# Substitutions in a minibinder against a putative restriction endonuclease

The target is a putative bacterial restriction endonuclease.

Target sequence: MKGRRWTREETTVALSLYYQIPFGKINQTNSVICKIAKILSRTPASLAMKMCNLARFDKSLQKRNISGLKNGSKLDGEIFKEFENKLFQLAIQSEEIILELKNNRYEEFNLVNENGGRDVAEKEQTIKTRVGQDFFRAAVMSAYETRCCITGINVSQFLIASHIKPWHECLDKSEKVNPANGLCLNALHDKAFDQGYITIDKNYRIIVSEQLKKMKRLDDITKNWIISYENKEIRLPHRNQPNLKFIEYHNDEIFKNDCTV

Starting binder sequence: SMSPEKLEEIKKLAEEYEKKSEESDDEEEADQSALMAFVAELFYNASKNGKLDEIIKMFNEENFKSLGLGKLWDFLMS

Computed backbone of the complex, before any changes:
């Protein structure tokens, strides 16, 4: 197993992990990398190295910090390009590859077919939706290094991977699972954002609705935790920065532009 | 902030590692050299664009050393 070339399937798994693990935690001691490397019959260092080398093709990383990177593995570039607009399929295929390597899956198909076609189809769709949602949360949390982009709160149980363009309004699964359609927010700011009391502008500055600012007898907690952030820049991730098209959707369709109290 | 001389050394280093990566017959050696080239170019461009602090925060010394990049880290931070 040592000295063998990386296959397309192995590189697909590495790319899926690249999106889901904070860049500063891509190393040979990372417990997830150790677990997946064992499943691939590779060293954790080899998997971590492959994940870092995939970063050469990440245009979102290039936009902030890098221009003019030239070379890299042809396979790495091909896999990165194949999935850059198909992250739902990346998440699904990576999960399928991992399960096949662990479990020799033909026995599971026989058991599922005994339960009837409709129930099986509904359960399979639910599983795929969960895989996509789990990928989206992991990718957004990873990009923001498990910190709220407004307050810096870093307790993961208090953090939500918030859709900028709401899930139900997305055109397809490409938008639904795209980490550039996400913000890492604490629960309070997530609710304010979802209800349109705050948004971000094209310069990533926080905008607070006039409806909220003009509420009579507004409490000090809301003033201190929401209104005080007006005009402050959010903490941008090193990669998968919010895409302006989703920001524009939120500004136009969700944010409360009216001055009605 | 890096001197112009340090920046030129980093650029040279990136080019040398990129060449090693292209010339290596062993995939692990090629990947190691490619990673070194990538990191060197990342630091070079970040320093030129005034974003070095962002790149330093993205990496940490322990992660560099666990990837076999300890010598490169020591050079970049010197």
């Amino acid at each position: 197993m040592k000295g063998r070339r990386w296959t397309r399937e192995e590189t697909t798994v590495a790319l899926s992990l690249y999106y889901q693990i904070p860049f500063g935690k891509i190393n040979q001691t990372n417990s997830v990398i150790c677990k997946i490397a064992k499943i691939l019959s590779r060293t954790p260092a080899s998997l971590a190295m492959k994940m870092c080398n995939l970063a050469r093709f990440d245009k979102s990383l290039q936009k902030r910090n890098i221009s003019g990177l030239k070379n890299g593995s042809k396979l790495d570039g091909e896999i990165f390009k194949e999935f850059e607009n198909k992250l739902f399929q990346l998440a699904i295929q990576s999960e399928e590859i991992i399960l096949e390597l662990k479990n020799n899956r033909y026995e599971e198909f026989n058991l599922v077919n005994e339960n009837g076609g409709r129930d099986v189809a509904e359960k399979e769709q639910t599983i795929k939706t969960r895989v996509g949602q789990d990928f989206f949360r992991a990718a957004v949390m990873s990009a923001y290094e498990t910190r709220c982009c407004i307050t810096g709160i870093n307790v993961s149980q208090f953090l939500i991977a918030s859709h900028i363009k709401p899930w139900h309004e997305c055109l397809d699964k490409s938008e639904k699972v795209n980490p550039a359609n996400g913000l890492c927010l604490n629960a309070l700011h997530d609710k304010a954002f979802d209800q349109g009391y705050i948004t971000i502008d094209k310069n990533y500055r926080i905008i607070v609705s006039e409806q909220l600012k003009k509420m009579k007898r507004l409490d000090d907690i809301t003033k201190n935790w929401i209104i005080s952030y007006e005009n402050k820049e959010i903490r941008l991730p090193h990669r998968n920065q919010p895409n302006l098209k989703f920001i524009e959707y939120h500004n136009d369709e969700i944010f409360k532009n009216d001055c009605t109290v | 902030s890096m001197s112009p001389e340090k920046l030129e050394e980093i650029k040279k280093l990136a080019e040398e590692y990129e060449k090693k990566s292209e010339e290596s017959d062993d995939e692990e050696e090629a990947d190691q050299s490619a990673l070194m080239a990538f990191v060197a170019e990342l630091f070079y461009n970040a320093s030129k664009n005034g974003k070095l602090d962002e790149i330093i925060k993205m990496f940490n010394e322990e992660n560099f050393k666990s990837l076999g990049l300890g010598k490169l880290w020591d050079f970049l931070m010197s």

All structures and binding effects described here are computed, not measured.

## 1. Candidate S66A

Relative to the starting sequence, S66A is predicted to favor complex formation. In binder helix 4, Ser66 hydrogen-bonds through its backbone to target Gln28. Alanine keeps that bond and also rests against target Asn27, while binder Leu67 trades contact with target Ala48 for Asn27. Closer packing around Asn27 may explain the gain. This candidate becomes the parent sequence, on which new substitutions are made.

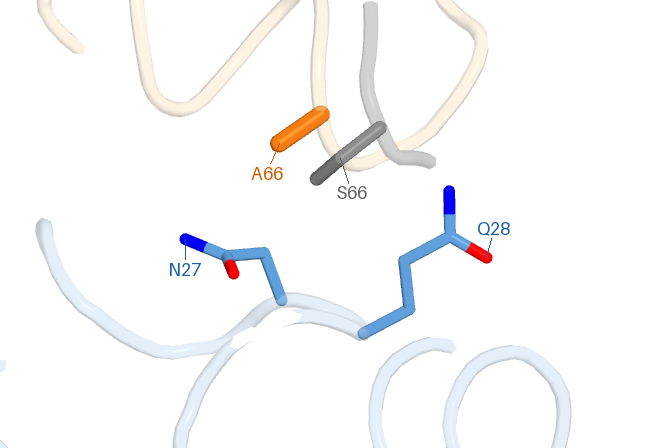
S66A beside target Asn27 and Gln28, with the old side chain gray, the new one orange and target residues blue. Here and below, any dashes link polar atoms that lie close in one sampled model; the description keeps to bonds found in a majority of the models.

## 2. Candidate L67A

On this prediction, L67A would make binding much weaker. Binder Leu67 lies against target Asn27 and Cys52, whereas alanine only grazes target Met49. The binder shifts, and the backbone of its helix 2 loses hydrogen bonds to target Asn53 and Arg56. Leucine's nonpolar bulk probably helps seat the whole binder. The parent sequence is kept.

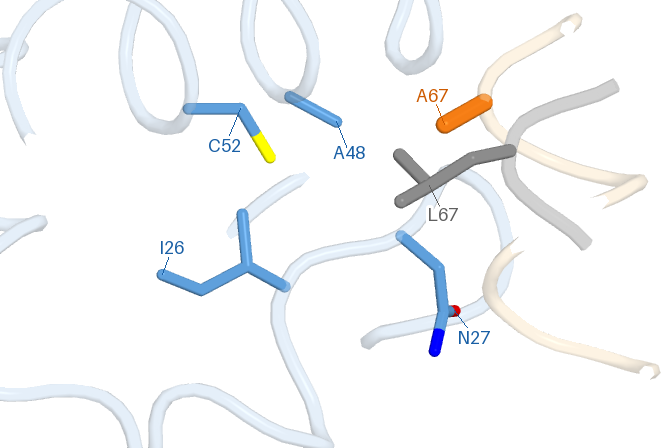
L67A with target Ile26, Asn27, Ala48 and Cys52.

## 3. Candidate L67T

Variant L67T has lower predicted affinity than the parent sequence. Threonine lacks leucine's contact with target Cys52 and merely brushes Ile26 and Asn27. Hydrogen bonds from binder Asn63 to target Asn27 and from binder Ala34 to target Arg56 also disappear. Like alanine, threonine appears too short for this site, so Leu67 stays.

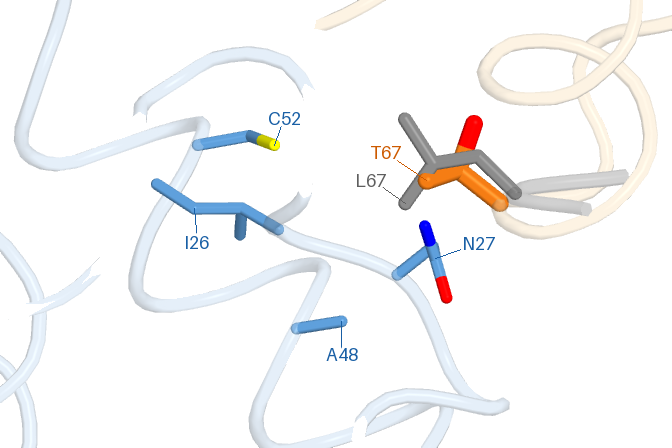
L67T with target Ile26, Asn27, Ala48 and Cys52.

## 4. Candidate F38I with E54Y

Relative to the parent sequence, F38I with E54Y is predicted to strongly disfavor complex formation. Before substitution, Phe38 in binder helix 2 covers target Ala55, Arg56 and Leu69, while Glu54 in helix 3 skims target Arg64, Asn65 and His238. The variant cannot be placed reliably on the target, leaving its contacts unknown. Loss of the broad aromatic ring is a plausible cause, but the two effects cannot be separated. Neither substitution is kept.

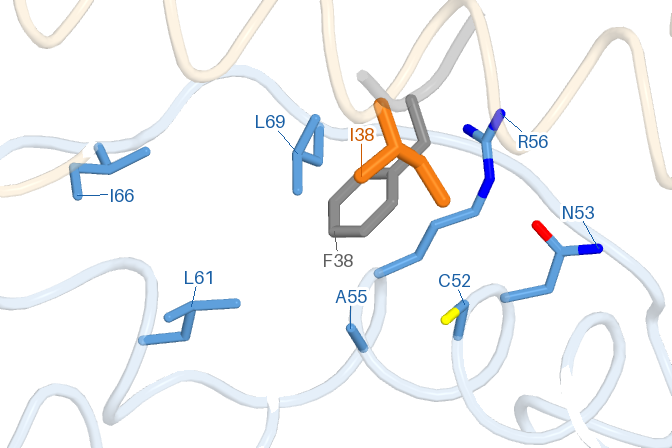
F38I among target residues including Ala55, Arg56 and Leu69.

## 5. Candidate A66Q

On this prediction, A66Q would leave binding about the same. Like binder Ala66, glutamine contacts target Asn27. It also reaches target Thr29 but loses the backbone hydrogen bond to Gln28, while binder Leu67 regains target Ala48. These changes may offset each other, and a small side chain does not seem essential here. Ala66 is retained.

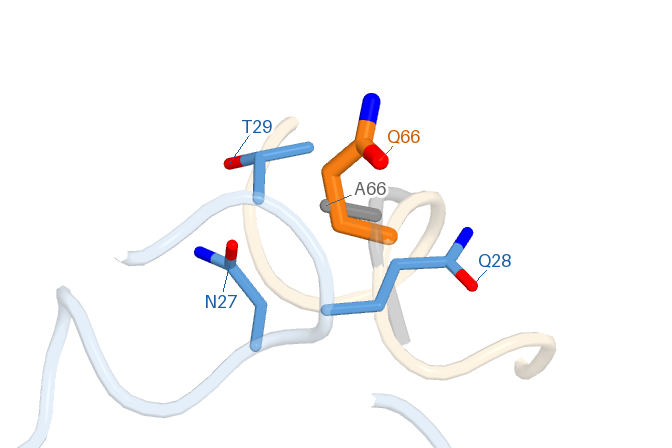
A66Q beside target Asn27, Gln28 and Thr29.

## 6. Candidate E54R

Variant E54R is similar to the parent sequence in predicted affinity. Where binder Glu54 makes only glancing contacts, arginine lies against target His238 and hydrogen-bonds to the backbone of Leu236. The binder shifts, gaining a salt bridge from its Glu27 to target Lys50, but losing a hydrogen bond to target Arg56 and bringing its Asp31 near the like-charged target Asp76. Gains and losses appear to cancel, and Glu54 stays.

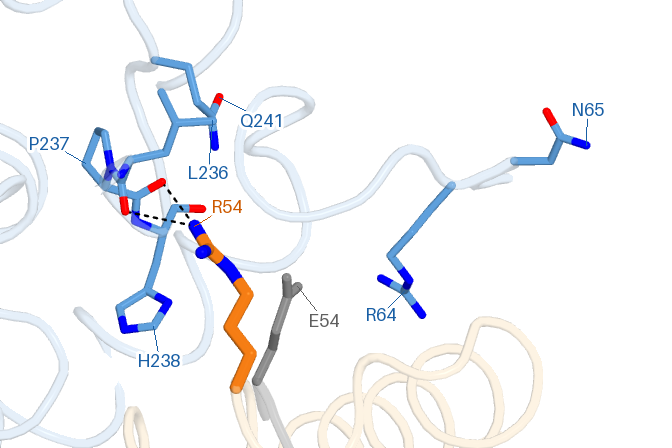
E54R near target Arg64, Asn65, Leu236 and His238.

## 7. Candidate E28D with S33N

Relative to the parent sequence, E28D with S33N is expected to favor complex formation. In binder helix 2, Glu28 only brushes target Thr43, Ser46 and Met49, whereas the shorter aspartate hydrogen-bonds to Ser46. Binder position 33 has no consistent target contact as either serine or asparagine, and binder Leu42 loses touch with target Ile66.

A better-placed carboxylate could explain the gain, but neither substitution is tested alone. Both join S66A in the new parent sequence.

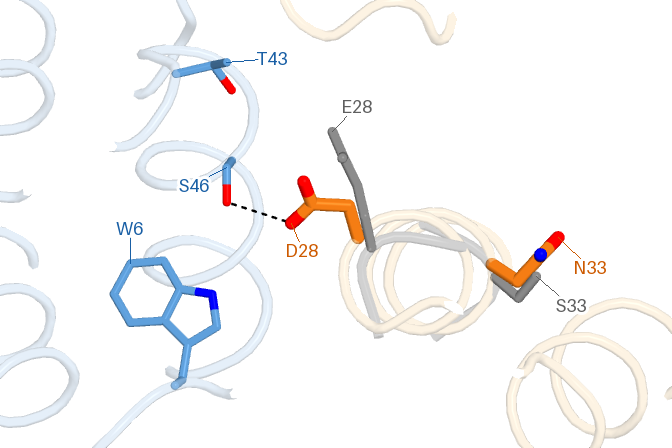
E28D and S33N with target Trp6, Thr43 and Ser46.

## 8. Candidate F59Q

On this prediction, F59Q would make binding weaker. Phe59 in binder helix 3 meets target Phe23, while glutamine finds no lasting partner. New contacts elsewhere, including a hydrogen bond from binder Glu41 to target Ser67, apparently cannot replace the packing of aromatic rings. Phe59 remains.

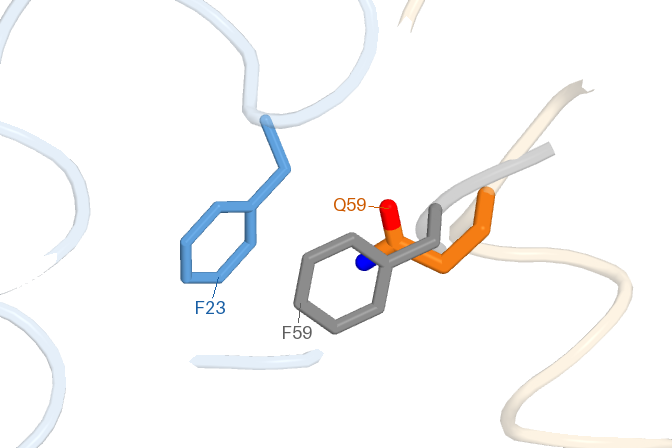
F59Q beside target Phe23.

## 9. Candidate E18F

Variant E18F has a computed affinity close to that of the parent sequence. Glu18 in binder helix 1 lightly touches target Arg56, Asn71 and Gly72. Phenylalanine settles against Asn71, and binder Asn45 picks up target Ile66. A ring laid on a polar loop residue probably offers little hydrophobic benefit. The substitution is not carried forward.

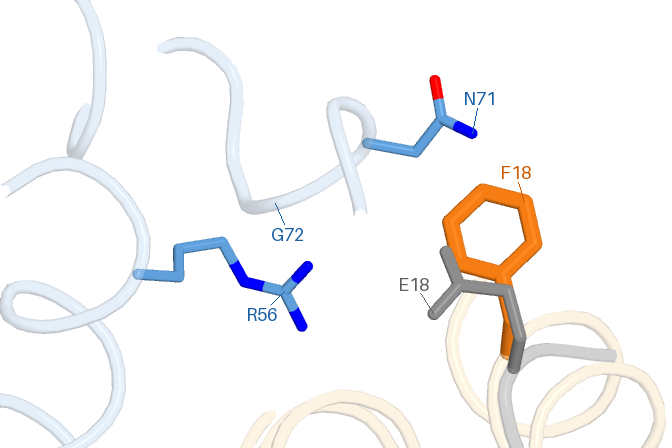
E18F near target Arg56, Asn71 and Gly72.

## 10. Candidate E18F with A40L

Relative to the parent sequence, E18F with A40L is predicted to leave complex formation essentially unaffected. Binder Phe18 again meets target Asn71, and position 40 in helix 2 has no regular target contact before or after. Binder Glu41 gains a hydrogen bond to the backbone of target Lys70, and binder Leu42 regains target Ile66, but binder Asp31 approaches the acidic target Asp76. Given candidate 9, A40L seems to add little. Neither substitution is adopted.

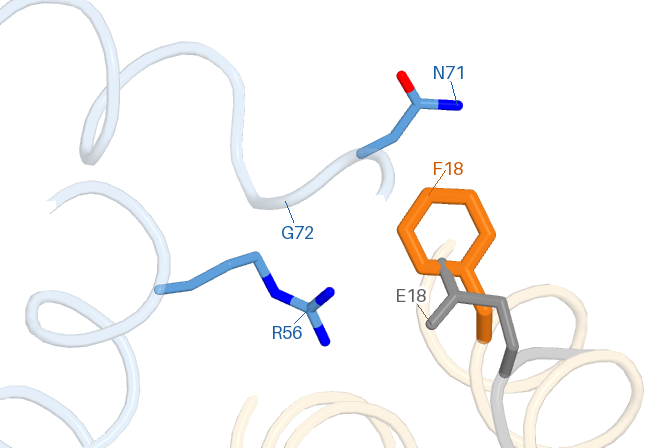
The E18F substitution of this pair, with target Arg56, Asn71 and Gly72.

## 11. Candidate L35A

On this prediction, L35A would weaken binding. Leu35 in binder helix 2 presses against target Cys52 and hydrogen-bonds through its backbone to Asn53. Alanine preserves the bond but contacts target Met49 instead of Cys52, suggesting that the cost lies in lost hydrophobic packing. Leu35 is kept.

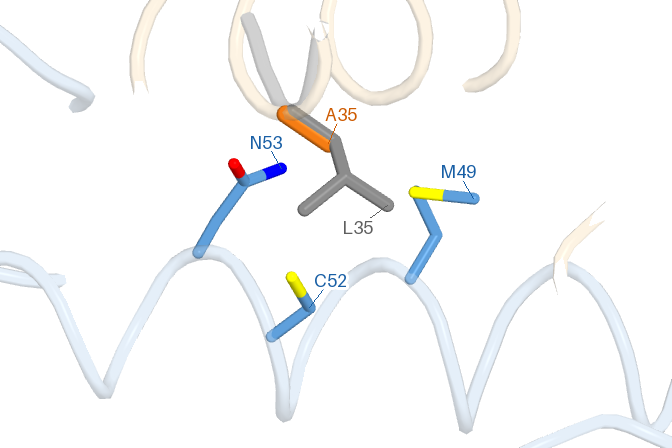
L35A with target Met49, Cys52 and Asn53.

## 12. Candidate F38P with K57Y

The variant carrying F38P and K57Y has far lower predicted affinity than the parent sequence. Binder Phe38 normally rests on target Ala55 and Arg56, while Lys57 in helix 3 has no persistent target contact. No dependable bound arrangement emerges, so new contacts cannot explain the result. Proline removes the aromatic ring and may distort helix 2, although K57Y could also contribute. Both are discarded.

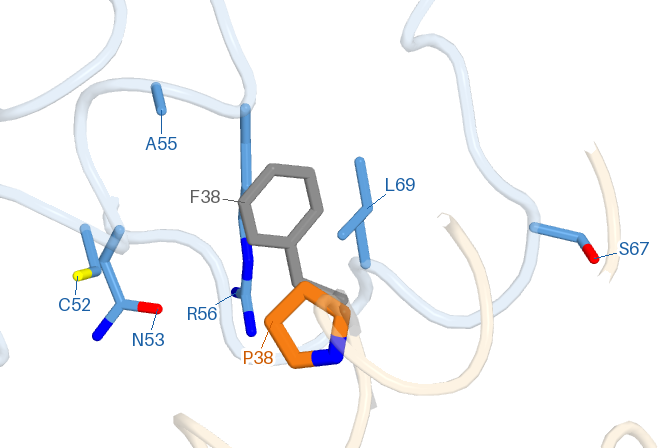
F38P among target residues including Cys52, Ala55 and Arg56.

## 13. Candidate E41D

Relative to the parent sequence, E41D is expected to have little effect on complex formation. Glu41 in binder helix 2 grazes target Gly68 and Lys70, whereas aspartate sits against Leu69 in the same loop. Binder Asp31 also nears target Asp76. Keeping the charge while rearranging loose contacts probably changes little, and Glu41 stays.

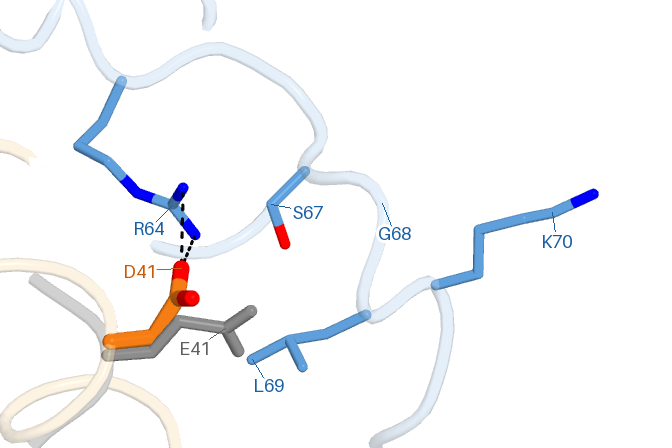
E41D beside target Gly68, Leu69 and Lys70.

## 14. Candidate D31R

On this prediction, D31R would make binding much weaker. Asp31 in binder helix 2 forms a salt bridge with target Lys50 and a backbone hydrogen bond to Asn53. Arginine pairs with target Asp76 and leans on Asn53, but puts a positive charge beside Lys50. The binder shifts, pulling its Glu27 off target Arg5 and Trp6 and breaking the bond from its Asp28 to target Ser46. Repulsion and displacement likely outweigh the new salt bridge. Asp31 is retained.

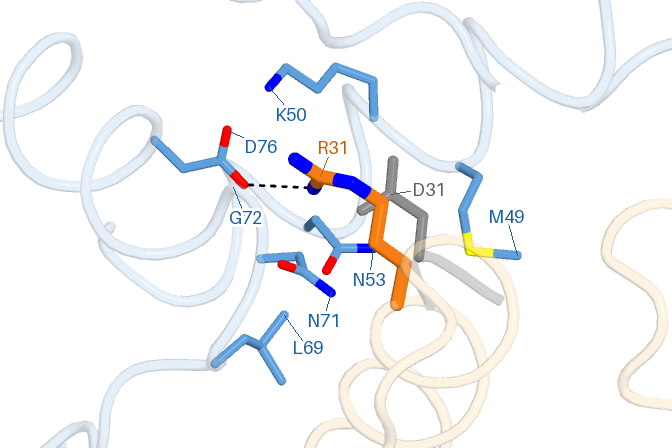
D31R among target residues including Lys50, Asn53 and Asp76.

## 15. Candidate L35A with F59Q

The variant combining L35A and F59Q falls far below the parent sequence in predicted affinity. Binder Ala35 keeps the backbone bond to target Asn53 but lacks leucine's contact with Cys52, and binder Gln59 scarcely reaches target Phe23. Binder Gln32 loses target Met49, although binder Leu67 gains it. Each substitution is unfavorable alone, and their costs appear to accumulate. The parent sequence stands.

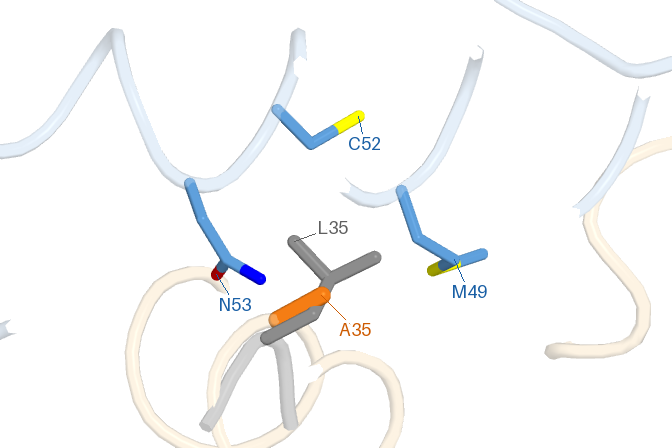
The L35A substitution of this pair, with target Met49, Cys52 and Asn53.

## The resulting design

Candidate 7, carrying E28D, S33N and S66A, is the best overall. It is predicted to bind better than the starting design, and its interface is modelled with confidence.

Final binder sequence: SMSPEKLEEIKKLAEEYEKKSEESDDEDEADQNALMAFVAELFYNASKNGKLDEIIKMFNEENFKALGLGKLWDFLMS

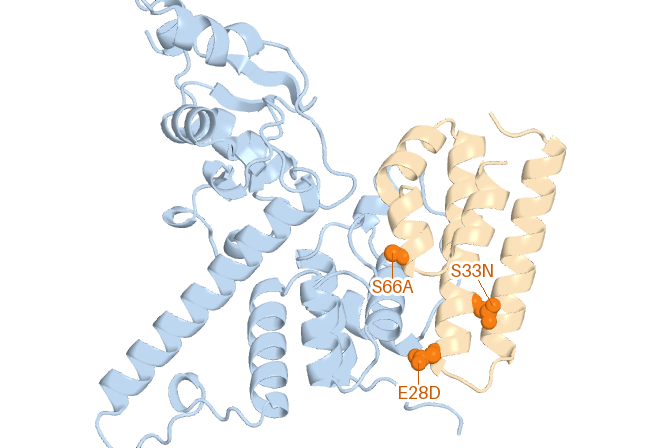
The final complex, with the target pale blue, the binder pale orange and the side chains of E28D, S33N and S66A as orange spheres.

## What this target wants from a binder

The predictions favor large hydrophobic side chains across binder helices 2 to 4: Leu35 against target Cys52, Phe59 against target Phe23, and Leu67 against target Asn27 and Cys52. Binder Phe38, over target Ala55 and Arg56, probably belongs with them, though it is only changed alongside other residues.

Among polar contacts, they favor an acidic residue at binder position 31, facing target Lys50. Binder Asp28, which bonds to target Ser46, is favored together with Asn33. At binder position 66, alanine and glutamine both contact target Asn27 and serve about equally well.

Binder positions 18, 40 and 41 tolerate the substitutions tried without clear benefit, as does position 54 with arginine. The predictions argue against shrinking the hydrophobic anchors, making them polar or placing a positive charge beside target Lys50, even when new contacts form elsewhere.